Designing a minibinder against ThiS

The target was ThiS from Desulfovibrio, a small sulfur-carrier protein of thiamine biosynthesis.

Target sequence: MSEQTYEPAPYGVTVTLEPANETRVMQVKNVQQMLSQLQIRPTTVLVIRDGGLLTPDLKLQHGDKVTVRTVVSSG

The 93-residue starting binder: SEKAYEKKVERFAKLLDKSAKKLKKKYGEKDPKAKIVITKYESFYINYLNAKKLGIPFSRESLRSQAKSVLKLMKNYGVEDKELLSIIKEILQ

The site ran from the target's Pro42 and Thr43, across a strand bearing Leu46, to a loop spanning Arg49 to Leu58, with Arg69 and Val71 nearby. The binder faced it with its second and third helices and the loop between them. All structures and binding outcomes here were computed, and none was measured. Each candidate was made from the running best and compared with it.

Candidate 1. The Ser62Met change seemed to hurt predicted binding. In the binder's third helix, Ser62 had hydrogen-bonded to the backbone of target Leu53 and Thr55 and rested against target Leu54. With methionine, no reliable complex emerged, perhaps because this long side chain needed more room and had no hydroxyl to offer.

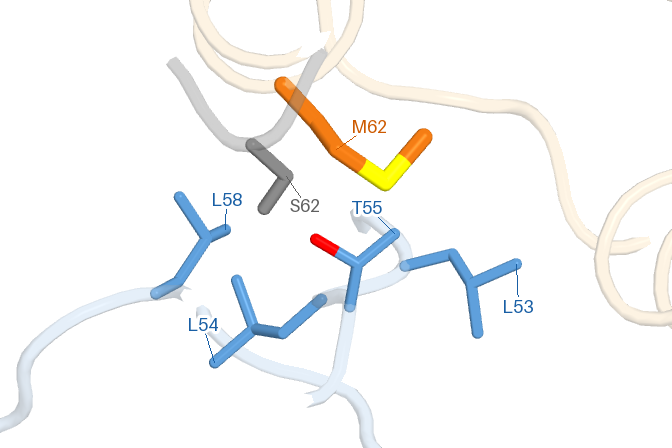
Ser62Met beside target Leu53, Leu54 and Thr55, with the old side chain gray, the new one orange and target residues blue. Throughout, dashed lines are the polar contacts of just the one model drawn; a bond that most other predictions lack is treated as absent in the text.

Candidate 2. Bearing Ile56Met and Ser62Lys, the binder was predicted to bind less strongly. Ile56, in the binder's loop, had grazed target Leu46, Ile48 and Leu53. The variant could not be placed with confidence. Crowding at position 62 was again plausible, though either change could have contributed.

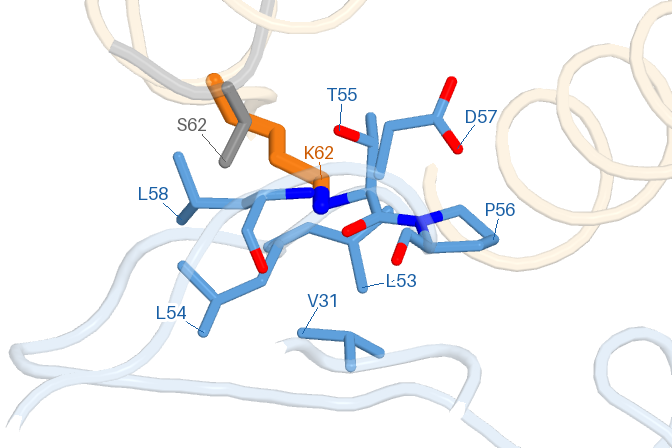
Ser62Lys, laid onto the earlier design's pose, near target Leu53 to Leu58.

Candidate 3. The Asn50Thr and Ser62Asn variant was expected to bind less strongly than the running best. Asn50, in the binder's second helix, had lightly touched target Thr43, Leu46 and Val71. The binding position was again uncertain. Even a modest polar replacement may have been too large for position 62, but the pairing left this unproven.

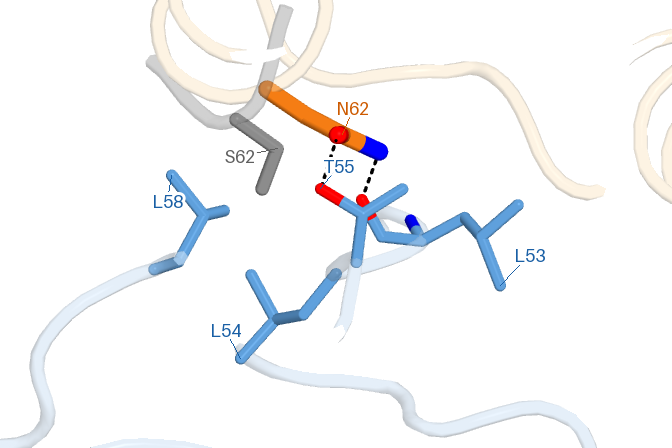
Ser62Asn near target Leu53, Leu54 and Thr55.

Candidate 4. With Lys40Val and Lys53Arg, the computed verdict on binding was steady. In the binder's second helix, Val40 gave up lysine's salt bridge to target Asp57, while Arg53 brushed target Val71 where lysine had made no lasting contact. The bridge appeared dispensable, unless the two changes offset each other.

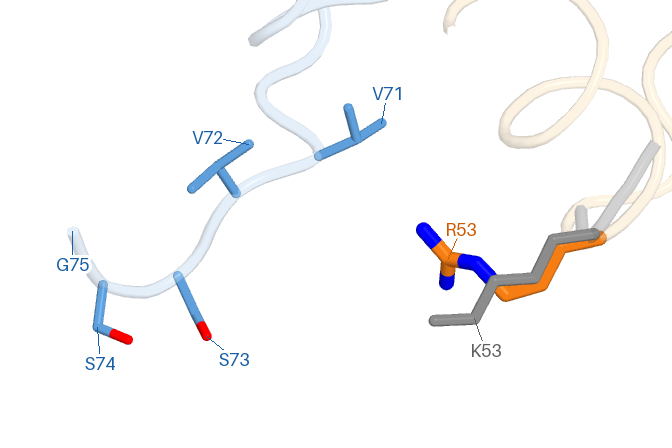
Lys53Arg near target Val71 to Gly75.

Candidate 5. Together, Ile46Thr and Asn50Thr seemed to weaken modelled binding. Binder Ile46, in the second helix, had packed against target Thr43, and the variant found no dependable placement. A smaller, more polar threonine may have covered that residue poorly, although the change at 50 could also have been responsible.

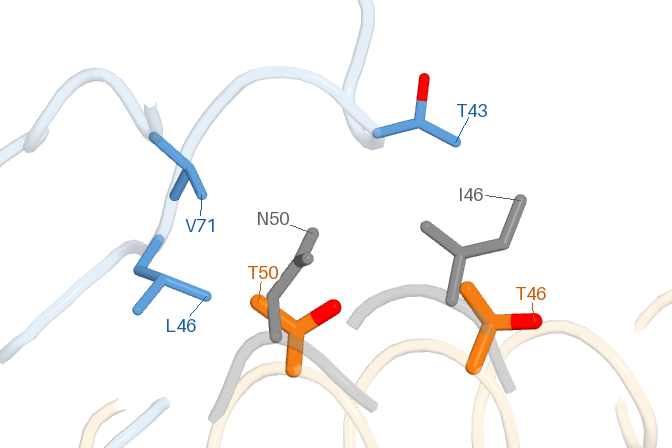
Ile46Thr and Asn50Thr near target Thr43, Leu46 and Val71.

Candidate 6. Carrying Ser43Glu, the binder was predicted to bind more strongly. Serine, in the second helix, had scarcely reached target Thr43, whereas glutamate lay against both Pro42 and Thr43 of the target. No salt bridge appeared, so reach probably mattered more than charge. This became the running best.

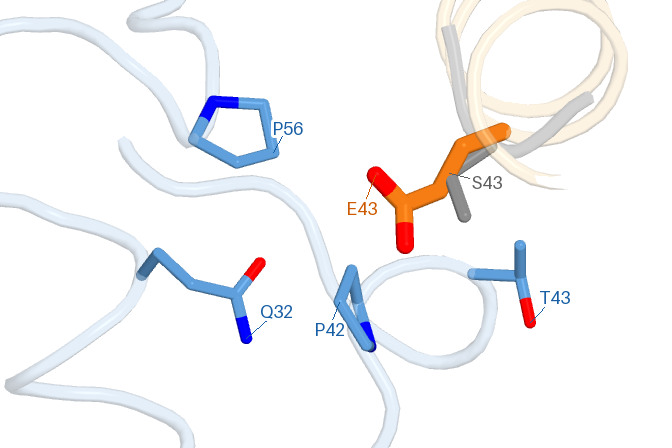
Ser43Glu near target Gln32, Pro42, Thr43 and Pro56.

Candidate 7. The Leu54Gln variant was computed to bind far more strongly than the running best. Late in the binder's second helix, leucine had only skimmed target Leu46 and Val71. Glutamine packed against Leu46 and hydrogen-bonded to target Arg69, while binder Ala51 settled onto target Leu53. A carbon stem with a polar tip apparently suited this mixed surface, and the change was kept.

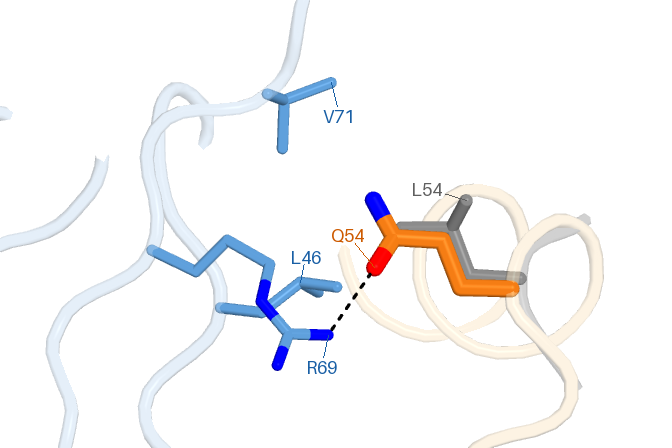
Leu54Gln near target Leu46, Arg69 and Val71.

Candidate 8. For Asn47Ser, the predicted verdict was much worse. Binder Asn47, midway along the second helix, had lightly touched target Pro42, Thr43, Val45, Leu46, Leu53 and Pro56. Serine retained only some of these contacts, and binder Ala51 lost its packing on target Leu53. Asparagine's light touches may have added up to a close fit.

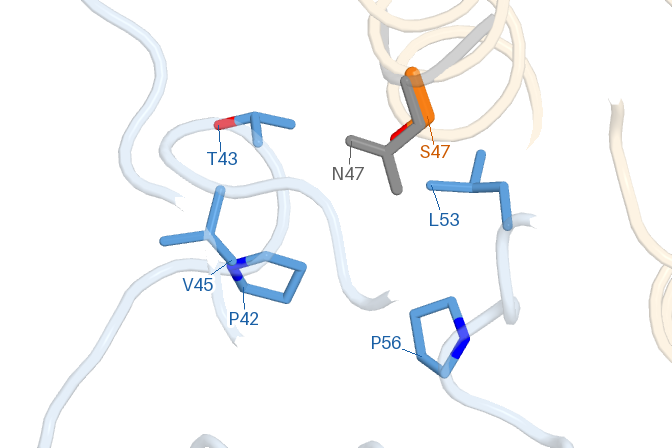
Asn47Ser among target Pro42, Thr43, Val45, Leu53 and Pro56.

Candidate 9. The Gln66Arg and Ser69Thr changes seemed to do little to predicted binding. In the binder's third helix, Arg66 traded packing on target Thr55 for a salt bridge to target Asp57, and Thr69 turned a glancing contact with Asp57 into a hydrogen bond. The new bonds brought no clear gain, and the pair was set aside.

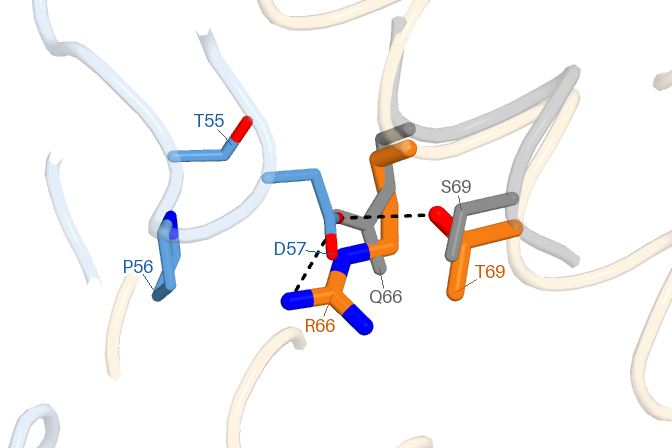
Gln66Arg and Ser69Thr near target Thr55, Pro56 and Asp57.

Candidate 10. Bearing Phe58Val and Gln66Arg, the binder was expected to bind more strongly. In its loop, phenylalanine had packed against target Leu53 and Thr55, while valine just grazed Leu53. Arg66 engaged target Asp57 through a salt bridge, packing and a backbone hydrogen bond, and binder Glu43 shifted from target Thr43 to Pro56. Removing the ring may have let the binder sit differently, but neither change was tested alone. Both were carried forward.

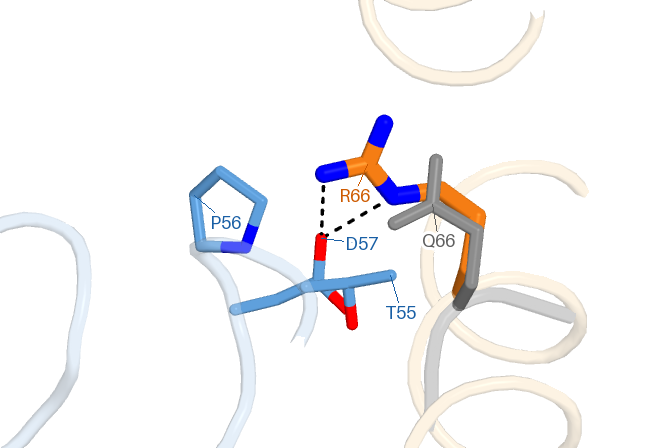
Gln66Arg near target Thr55, Pro56 and Asp57.

Candidate 11. The Asn50Thr variant was modelled as binding less strongly than the running best. By now, binder Asn50 hydrogen-bonded to the backbone of target Thr43 and packed against target Val71. Threonine added packing on target Leu46 but lost that bond, and a new one from binder Asn47 to target Pro42 did not compensate. The longer amide probably fitted better.

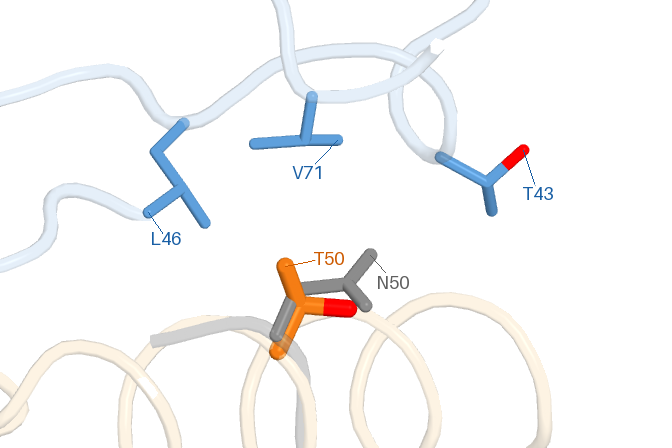
Asn50Thr near target Thr43, Leu46 and Val71.

Candidate 12. For Lys53Arg alone, the computed verdict was essentially unchanged. Neither side chain held a lasting contact with the target, and both were positive, so the interface presumably felt little difference. The running best kept its lysine.

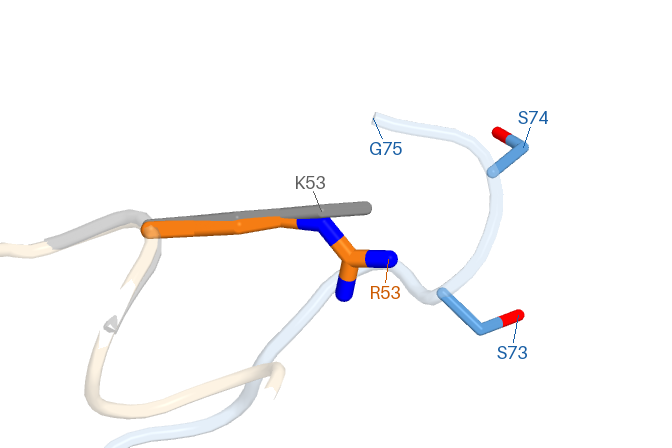
Lys53Arg near target Ser73, Ser74 and Gly75.

Candidate 13. The Glu43His and Asn50Thr changes seemed to hurt predicted binding badly. Binder His43 lay against target Thr43 in place of Pro42 and Pro56, and Thr50 again lacked the backbone bond. Packing on target Leu46 passed from binder Gln54 to Ala51. The setback exceeded that of Asn50Thr alone, suggesting that histidine added a cost.

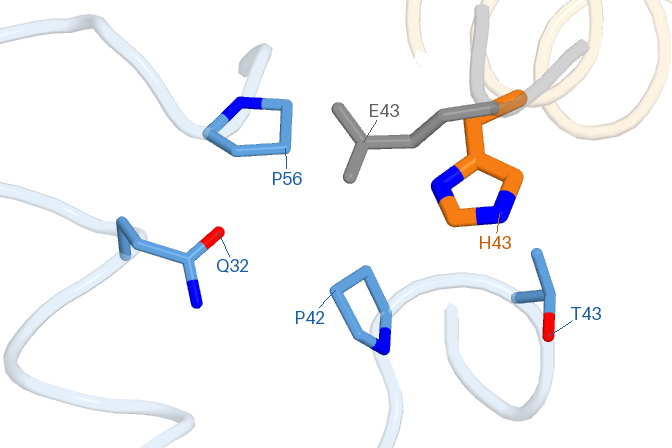
Glu43His near target Gln32, Pro42, Thr43 and Pro56.

Candidate 14. With Ala51Thr and Val58Leu, the binder was predicted to bind far less strongly. Both binder positions had touched target Leu53, alanine closely and valine lightly, and no trustworthy complex emerged once they grew. Crowding at 51 seemed the likelier cause, since 58 had earlier held a phenylalanine, but neither change was isolated.

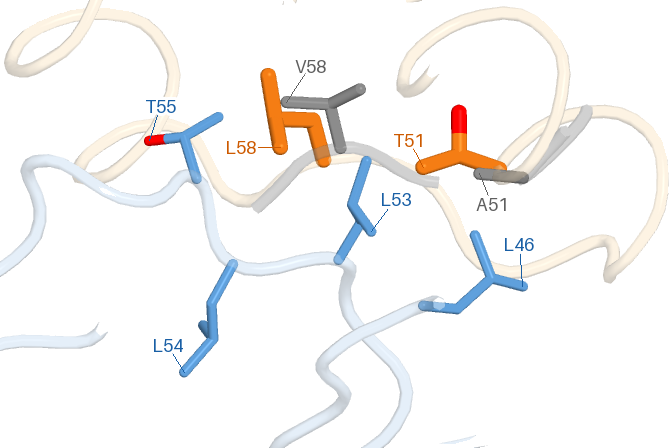
Ala51Thr and Val58Leu, laid onto the earlier design's pose, near target Leu46 and Leu53 to Thr55.

Candidate 15. The Asn47Tyr variant was expected to bind less strongly than the running best. Tyrosine replaced asparagine's light touches with packing on target Pro42, Thr43, Thr55 and Pro56, but binder Glu43 lost its hold on both prolines. With serine also faring poorly, this spot appeared to suit a medium-sized side chain.

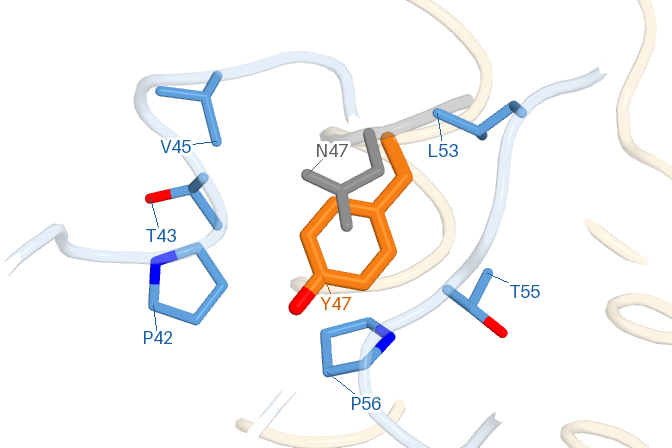
Asn47Tyr among target Pro42, Thr43, Thr55 and Pro56.

Candidate 16. For Glu43Ile and Lys53Leu, the modelled verdict was worse. Binder Ile43 packed against target Thr43 instead of the prolines, and Leu53 of the binder made no lasting contact. Binder Asn50 lost its backbone bond as Asn47 gained one to target Pro42. Losing the proline contacts, as with histidine, was a plausible cause, though position 53 could not be excluded.

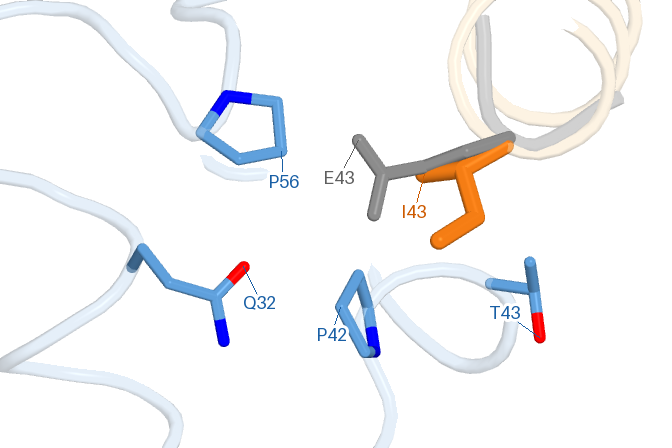
Glu43Ile near target Gln32, Pro42, Thr43 and Pro56.

Candidate 17. The Ser59Asp and Ser69Thr changes seemed to help predicted binding. In the binder's loop, Asp59 kept the backbone pairing with target Leu53, added packing on target Leu54 and took over the salt bridge to target Arg49 from binder Glu61. Binder Thr69 and Ser65 gained hydrogen bonds to target Asp57, while Asn50 and Ser62 each lost one to the target's backbone. An acid beside Arg49 made chemical sense, but the credit could not be divided. Both changes were kept.

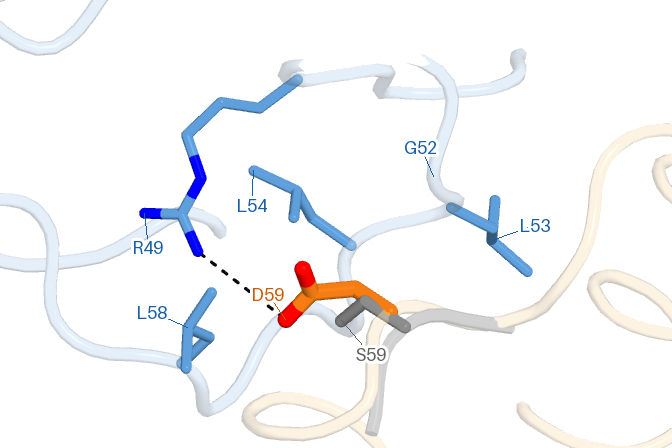
Ser59Asp near target Arg49, Gly52, Leu53, Leu54 and Leu58.

That candidate was the overall best, carrying Ser43Glu, Leu54Gln, Phe58Val, Ser59Asp, Gln66Arg and Ser69Thr. It had a confidently modelled interface and was predicted to bind far better than the start.

Final sequence: SEKAYEKKVERFAKLLDKSAKKLKKKYGEKDPKAKIVITKYEEFYINYLNAKKQGIPVDRESLRSRAKTVLKLMKNYGVEDKELLSIIKEILQ

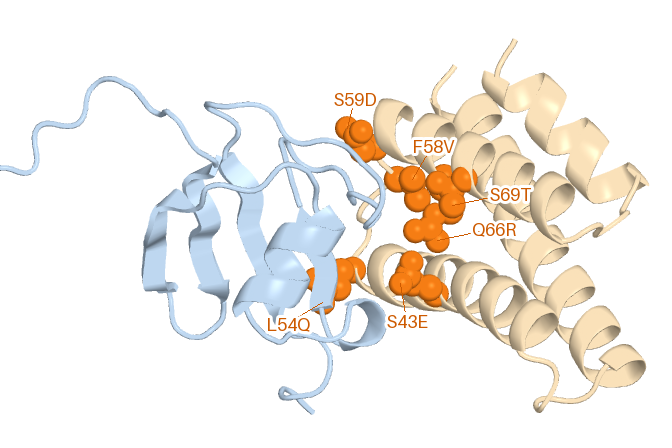
The final complex, with the target pale blue, the binder pale orange and side chains that differ from the start as orange spheres.

The predictions favored a binder that lay close along the target's loop, with binder Pro57 and Asp59 pairing backbone to backbone with target Leu53, a small Ser62 bonding to target Thr55, and Ala51 and Ile56 against target Leu53. Polar partners suited the target's charges: above all Gln54 for Arg69 and neighboring Leu46, and, with less certain individual credit, Asp59 for Arg49 and Ser65, Arg66 and Thr69 for Asp57. Around target Pro42, Thr43 and Pro56, they favored the reach of binder Glu43, alongside Ile46 and asparagines at 47 and 50. They disfavored enlarging binder position 62 and probably 51, putting serine or tyrosine at 47 or threonine at 50, and adding bulk that displaced a neighbor's contacts.